Edits to an antibody Fv against a Frateuria DUF3887 protein

The target is a DUF3887 domain-containing protein from an unclassified Frateuria, and the sequence used may be one domain of it.

Target: MPRLPALLLACLACGAGHASSLAAPCAGKASRLSETLAAHDYRGANAQLGVTMRIMFSPEQLQSNWESLTAAYGAYRSHAEAAVASDDGKDVIVRVPLSFAKGTKTLQVACSADGNGDISSLAFL

Starting Fv: VH: QVQLKQSDAELVKPGASVKISCKASGYTYANNFMHWVKQKPEQGLDWIGYINMNFDTAKYNEKFKDKVTLTADKSSSTASMHLNSLTSEDSAVYFCKRHAYNYIYWGQGTTLTVSS VL: DILMTQSHKFMSTSVGDRVSITCKASQDIDDNLAWYQQKPGRSPKVLIYSASVRDTGVPDRFTGSGSGTDFTLTISNVQSEDLTDYFCQQNYSAPFTFGVGTKLELK

The predicted pose of the binder on its target:
């Protein structure tokens, strides 16, 4: 049985005492993923994904998604700092706001302890 | 669980057109690509193309670009492959294939027979 | 196009043996390779994805290895139900090409 994506398991309460050991690495991977996509480096973007996830997001498919975004929202402008949206110790959700000429989209990734902290899902919100 | 159900086998005449459908059941928000694969006996497997069902954009193997048109209906979670100007070389089993969170799913296959 | 070469179209083995099926890509595809098993009249079934990750429910006698251009599917303790066809596929860039397949048959 496949695990539900971390998006569906979002935890709204992170312990005030400390973020999990997944949080900082996940935020770094999310930032690099957004940067590689913006640079049209789809091989580099693919390399940010967890080993199991790469079959879902080949470099070609990452390119298809990115080009569809720019076709719909115009030229990419910038991204904001990655922010931890939830952290339950097993799954961390990070969001990177993306600015385009015609609007904004948010890159959301999840990183899972089961995947050694690697990206286990991504979406454009 | 994601399951892929393809339309029934088709027997058609040369020169006709046909539509093969693939309906996904189950829930996925991300990474919504549907791939299509052709299998002829003794010739192995050919990747036809994919459709990005969220943006209704397709990529084709150059070998099939004049034969095949891929479409998607996001509201019914159905992808369709349209084949035109059928000849006996188009007789094959056609599969849809989808990735869903750590898993690859194949449809059951649709046998197309082009016969005079 | 990335050419995927399975050098042996047929391989003979016996139940209980260890066999290795190879696949070579014409360029570096990192670990973007899947292995499929296909029984006559059925859809392909994924055994291994990302070169080495076993799909859920696949027996541990199936092992994928390799990266870059050279990949291997190893079947330890071959069972009678394993005597069928095996295909590799790269999912690095379109067209997402397959090897011609290797049929594993009884010696």
């Amino acid at each position: 049985m496949p695990r539900l994506p971390a998006l569906l398991l979002a935890c709204l309460a992170c312990g005030a005492g400390h973020a999990s050991s997944l949080a900082a690495p996940c935020a770094g991977k999310a930032s690099r993923l957004s940067e590689t996509l913006a640079a049209h480096d789809y091989r580099g973007a693919n390399a940010q994904l967890g080993v199991t996830m790469r079959i879902m997001f080949s470099p070609e498919q990452l390119q298809s998604n990115w080009e569809s975004l720019t076709a719909a929202y115009g030229a990419y402008r910038s991204h904001a700092e990655a922010a931890v949206a939830s952290d339950d110790g097993k799954d961390v959700i990070v969001r990177v706001p993306l600015s385009f000429a015609k609007g904004t989209k948010t890159l959301q990734v999840a990183c899972s302890a089961d995947g050694n902290g690697d990206i286990s899902s991504l979406a454009f919100l | 669980q994601v399951q892929l159900k393809q339309s029934d086998a088709e027997l058609v005449k040369p020169g006709a057109s046909v539509k093969i459908s693939c309906k996904a059941s189950g829930y996925t928000y991300a990474n919504n690509f549907m791939h299509w694969v052709k299998q002829k006996p003794e010739q192995g497997l050919d990747w036809i193309g994919y459709i990005n069902m969220n943006f209704d954009t397709a990529k084709y193997n150059e070998k099939f670009k004049d034969k095949v048109t891929l479409t998607a209906d996001k509201s019914s979670s159905t992808a369709s492959m349209h084949l035109n100007s059928l000849t006996s070389e188009d007789s094959a089993v056609y599969f849809c294939k989808r990735h869903a969170y750590n898993y690859i799913y194949w449809g059951q296959g649709t046998t197309l027979t082009v016969s005079s | 196009d990335i050419l995927m070469t399975q050098s042996h179209k047929f391989m003979s083995t016996s139940v209980g043996d260890r066999v290795s099926i190879t696949c070579k890509a014409s360029q570096d595809i990192d670990d973007n390779l899947a292995w499929y098993q296909q029984k006559p009249g059925r859809s392909p079934k994924v055994l291994i994805y990302s070169a080495s990750v076993r799909d859920t429910g696949v027996p541990d006698r199936f092992t994928g290895s390799g990266s870059g251009t050279d990949f291997t599917l190893t079947i330890s303790n071959v069972q009678s139900e394993d005597l069928t066809d095996y295909f590799c596929q790269q999912n690095y860039s379109a067209p997402f090409t397959f090897g011609v397949g290797t049929k594993l048959e009884l010696k």

The site centres on the target's largely hydrophobic helical stretch from V51 to M56, the loop at F57 and S58, and the helix that follows. Target I55 initially contacts both antibody chains, while charged R43, R54 and E60 flank it. Binder residues are labelled heavy or light, and numbering is sequential along each chain. Nothing here is measured in a laboratory; every structure and outcome is computed. Each variant is built on the current lead and compared with it, beginning with the starting Fv.

Light Y92K renders the binder far less potent in predicted binding. This CDR-L3 tyrosine hydrogen-bonds to target R43 and lies against R43 and P59. The variant cannot be placed reliably, but lysine removes the ring and would bring positive charge near an arginine, and either could contribute. The edit is dropped.

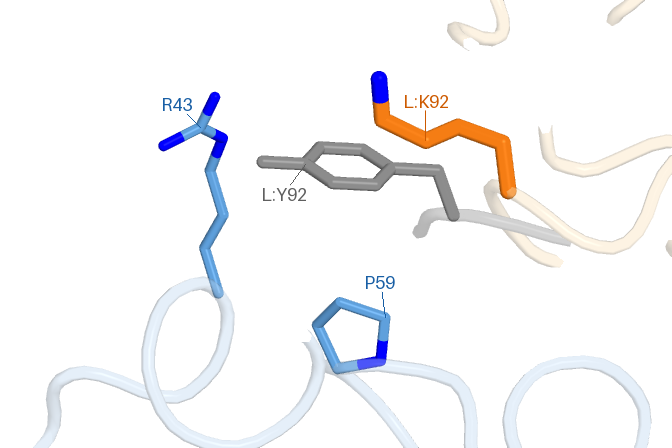
Light Y92K near target R43 and P59, with the old side chain gray, the new one orange and target residues blue. Here and below, any dashes link polar atoms that lie close in one sampled model; only those that persist from model to model count as bonds in the text.

For heavy Y50K, the computed verdict is strongly detrimental. The CDR-H2 tyrosine only grazes target E60, Q61 and S64, and the variant's position on the target is uncertain. Such light contacts do not explain the loss, although the ring may support neighbouring loops. Tyrosine stays.

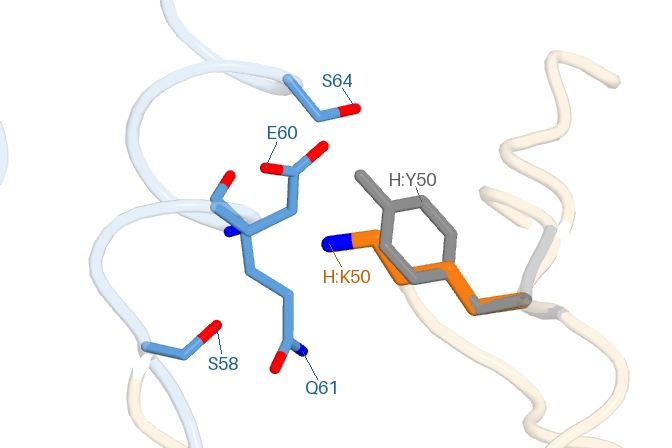
Heavy Y50K laid onto the earlier design's pose, with target S58, E60, Q61 and S64.

What light Y49W/Y92R does to predicted binding is reduce it. Framework Y49 rests against target T52 and I55, where tryptophan adds bulk, and arginine at light 92 would again set like charge beside R43. With no dependable pose and both edits present, the cause is unresolved. Neither is kept.

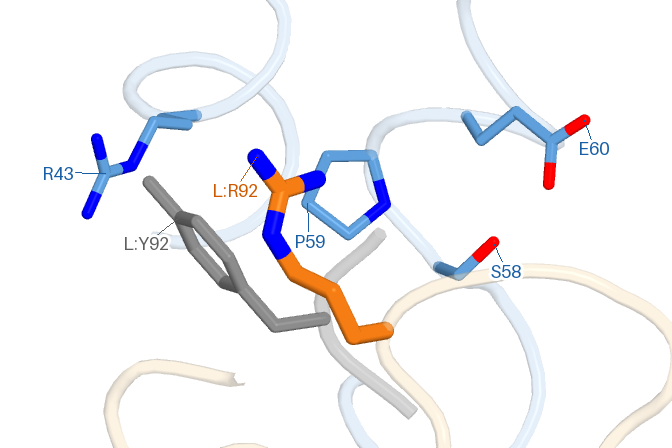
Light Y92R with target R43, S58, P59 and E60.

The light Y49V variant is expected to bind less avidly than the current lead, and is discarded. Its placement is also uncertain. Valine is hydrophobic but short, so it probably cannot cover target T52 and I55 as the tyrosine ring does.

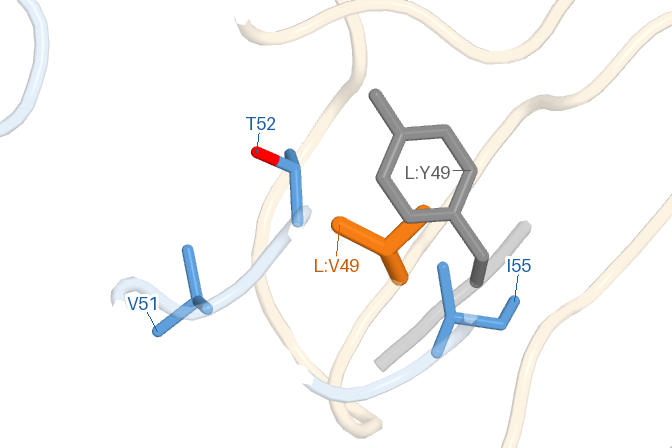
Light Y49V with target V51, T52 and I55.

With light N91Y, predicted affinity is higher, and this variant becomes the current lead. The CDR-L3 asparagine contacts target I55, whereas tyrosine spans both I55 and R54. A broad ring plausibly suits the isoleucine and the nonpolar stem of the arginine. Heavy I104 also gains contact with M56, and heavy N102 a hydrogen bond to S112. The improvement comes despite lost salt bridges from light D30 to R43 and light D31 to R54.

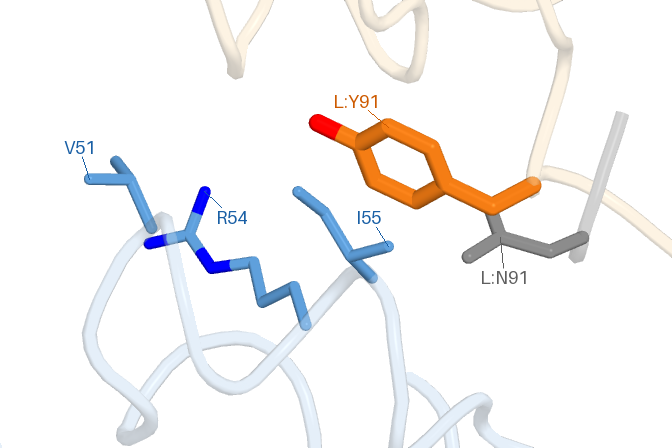
Light N91Y with target V51, R54 and I55.

Relative to the current lead, heavy F33Y with light D30Y greatly weakens the modelled association, and the pair is rejected. Heavy F33 in CDR-H1 sits against target F57, Q61 and N65, while light D30 in CDR-L1 no longer has a consistent partner. The variant has no reliable pose, so the added hydroxyl cannot be separated from the replacement of an acid by a ring.

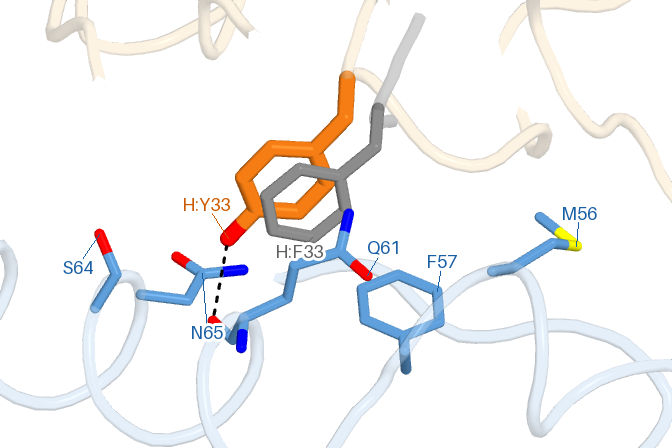
Heavy F33Y with target M56, F57, Q61, S64 and N65.

Heavy Y101F renders the binder less potent in the prediction and is not retained. The CDR-H3 tyrosine only brushes target S120. With phenylalanine, the main chain hydrogen-bonds to that of S120, but heavy I104 loses contact with M56. These changes do not clearly explain the result; the missing hydroxyl may matter on a partly polar surface.

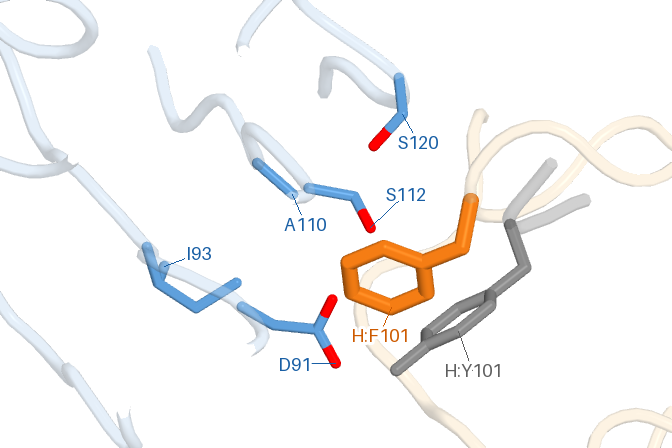
Heavy Y101F with target D91, I93, A110, S112 and S120.

For heavy Y101R with light A94N, the computed verdict is beneficial, and both edits enter the current lead. Arginine replaces a marginal contact with salt bridges to target D91 and D114. In CDR-L3, where alanine just reaches E60, asparagine hydrogen-bonds to S58, lies against E60 and bonds to it through the binder backbone. Both edits supply complementary polar groups, so neither takes the credit alone. Heavy N52 and F55 meanwhile lose their contacts with N65 and S68, and heavy N102 its bond to S112.

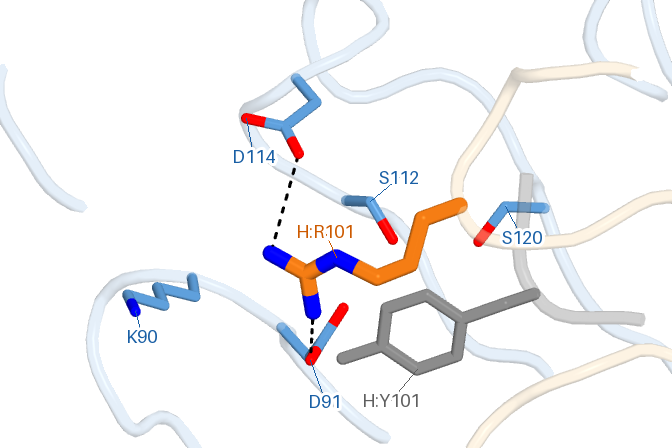
Heavy Y101R with target K90, D91, S112, D114 and S120.

What heavy F33Y with light F96R does to predicted binding is improve it, and the pair is carried forward. Heavy 33 contacts target F57 with either ring. Light F96 in CDR-L3 lies along I55 through S58, whereas arginine keeps the S58 contact and hydrogen-bonds to the backbone of R54, I55 and F57. Carbonyls exposed at a helix end are natural partners for arginine, which offers a plausible explanation, although neither edit is tested alone. Heavy N102 regains S112, and heavy R101 loses its bridge to D114. The earlier setback involving F33Y evidently depends on its companion edit or its background.

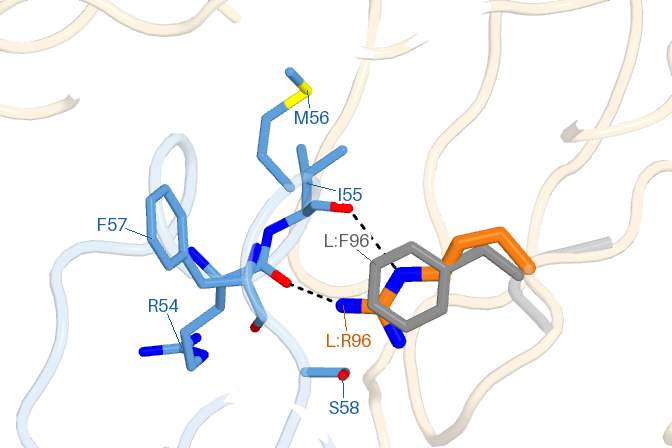
Light F96R with target R54, I55, M56, F57 and S58.

The light Q89R/Y92N variant is expected to bind far less avidly than the current lead, and is dropped. Light 89 in CDR-L3 only skims target I55 before and after. Asparagine at light 92 gives up the tyrosine's hydrogen bonds and close fit with R43. This agrees with the earlier losses at that position, although the added charge at light 89 may contribute.

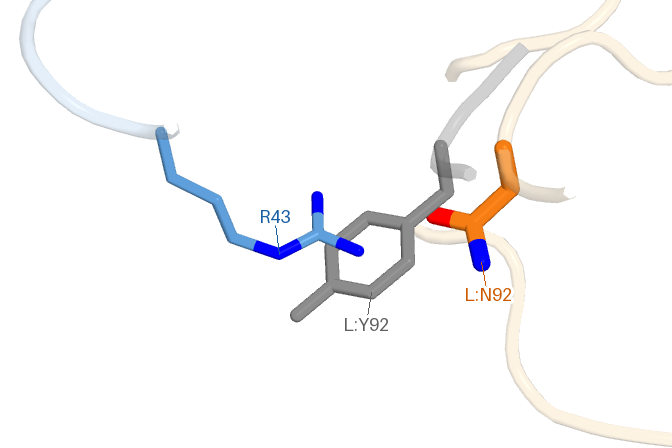
Light Y92N with target R43.

With heavy N54Y/R101F, predicted affinity is much lower, and the current lead stands. Heavy 54 in CDR-H2, previously without a stable contact, gains hydrogen bonds to target Y73 and K105. Heavy F101 lies against D91 and A110 and makes a main-chain bond with S120, but cannot form the salt bridge to D91. Heavy N31 and N102 also lose hydrogen bonds. The new contacts apparently do not make up for these losses.

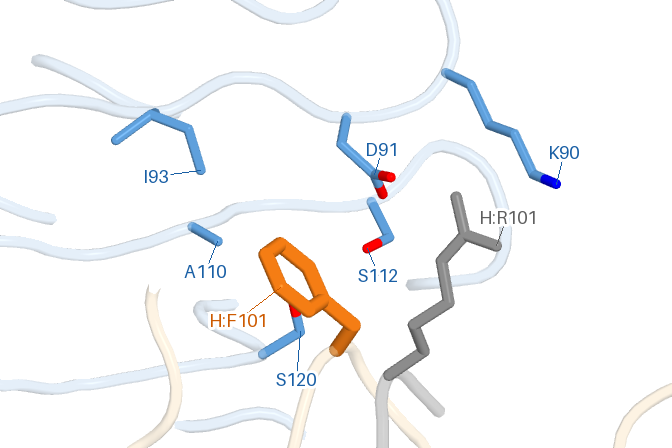
Heavy R101F with target K90, D91, I93, A110, S112 and S120.

Relative to the current lead, light N94F/R96S sharply weakens the modelled association, and neither edit is kept. Phenylalanine loses the hydrogen bonds to target S58 and E60 and only grazes Q61. Serine makes no lasting contact, probably being too short to reach the backbone that arginine engages. The binder adopts a different pose, suggesting that these positions together help to orient it.

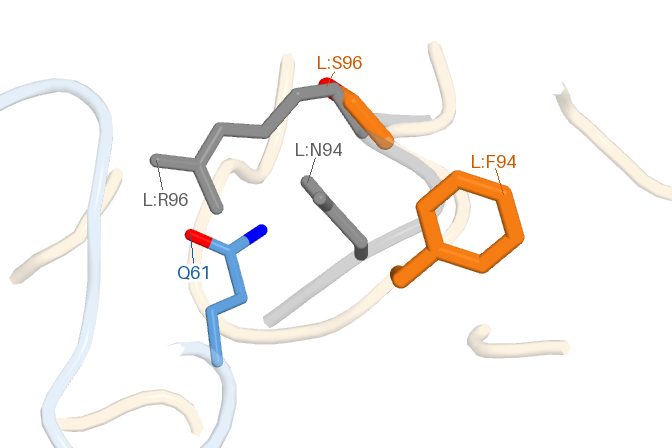
Light R96S and N94F with target Q61, the old binder laid onto the new pose.

Heavy N31W/M53T renders the binder less potent in predicted binding and is set aside. Heavy N31 in CDR-H1 contacts target F57 and S121 and hydrogen-bonds to the S120 backbone. Tryptophan retains none of this, perhaps because it is too large. Heavy 53 in CDR-H2 has no consistent target contact in either form, though an indirect effect remains possible.

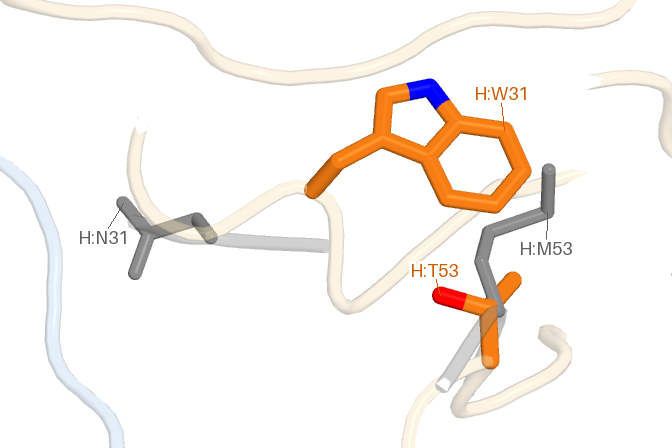
Heavy N31W and M53T, the old binder laid onto the new pose, with no target residue close enough to draw.

For heavy A100D/R101F, the computed verdict is strongly detrimental, and both edits are dropped. Heavy 100 makes no persistent target contact as either residue. Phenylalanine again trades the D91 salt bridge for contact with D91 and A110 and a main-chain bond to S120. Heavy N31 and H99 lose their bonds to the target backbone. The pair makes CDR-H3 more negative near an acidic patch, a likely disadvantage.

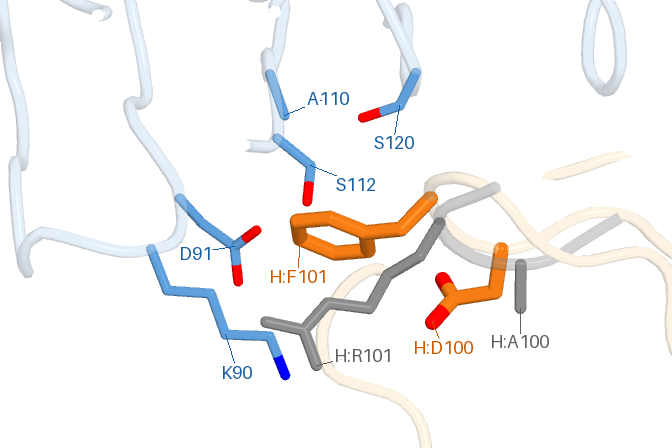
Heavy R101F and A100D with target K90, D91, A110, S112 and S120.

What heavy R101F with light V53Y does to predicted binding is reduce it greatly, so the current lead is unchanged. The D91 salt bridge disappears, and neither F101 nor light 53 in CDR-L2 holds a target contact. R101F is never tested alone, but large losses beside different companion edits point to the importance of the arginine.

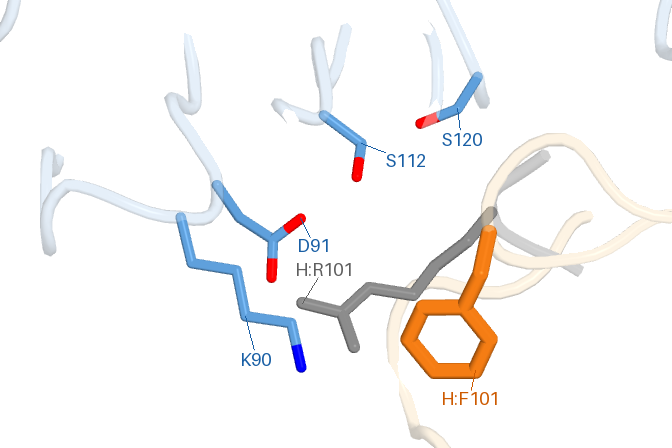
Heavy R101F with target K90, D91, S112 and S120.

The light N32Y variant is expected to bind less avidly than the current lead, and is not adopted. The CDR-L1 asparagine has no regular partner, while tyrosine lies against target N46 and hydrogen-bonds to it. However, light Y91 loses contact with V51, and the bonds from light N94 to S58 and heavy N102 to S112 disappear. The larger ring may gain its peripheral contact by shifting the rest of the interface.

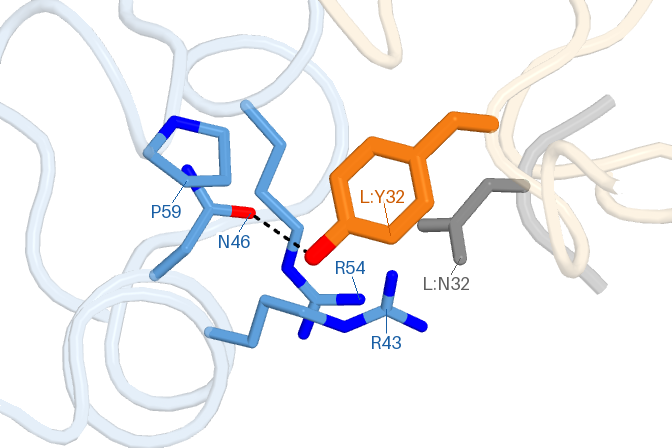
Light N32Y with target R43, N46, R54 and P59.

The best design overall carries heavy F33Y/Y101R and light N91Y/A94N/F96R. It is predicted to bind far better than the starting Fv, and its interface is modelled with confidence.

Final Fv: VH: QVQLKQSDAELVKPGASVKISCKASGYTYANNYMHWVKQKPEQGLDWIGYINMNFDTAKYNEKFKDKVTLTADKSSSTASMHLNSLTSEDSAVYFCKRHARNYIYWGQGTTLTVSS VL: DILMTQSHKFMSTSVGDRVSITCKASQDIDDNLAWYQQKPGRSPKVLIYSASVRDTGVPDRFTGSGSGTDFTLTISNVQSEDLTDYFCQQYYSNPRTFGVGTKLELK

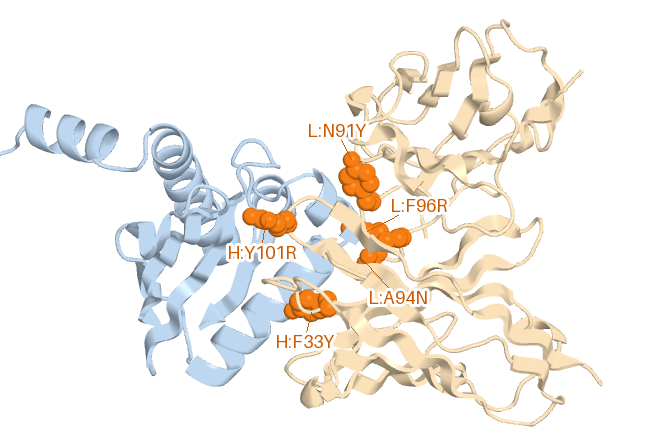
The whole final complex, with the target pale blue, the binder pale orange and side chains that differ from the start as orange spheres.

For this target, the predictions favor nonpolar cover over the central helix, surrounded by well-matched polar groups. Tyrosines at light 49 and 91 cover V51, with the latter extending over R54 and I55, while heavy H99 and I104 meet M56 and its neighbours. Light Y92 engages R43, and a ring at heavy 33 meets F57. The favored polar partners are arginine at light 96 for the backbone at the helix end, asparagine at light 94 for S58 and E60, asparagine at heavy 31 for the S120 backbone, and arginine at heavy 101 for D91. Several of these preferences rest on paired edits and remain inferences. The predictions disfavor replacing light Y49, light Y92 or heavy Y50 with the residues tried, placing phenylalanine at heavy 101, and adding peripheral bulk at the expense of established hydrogen bonds.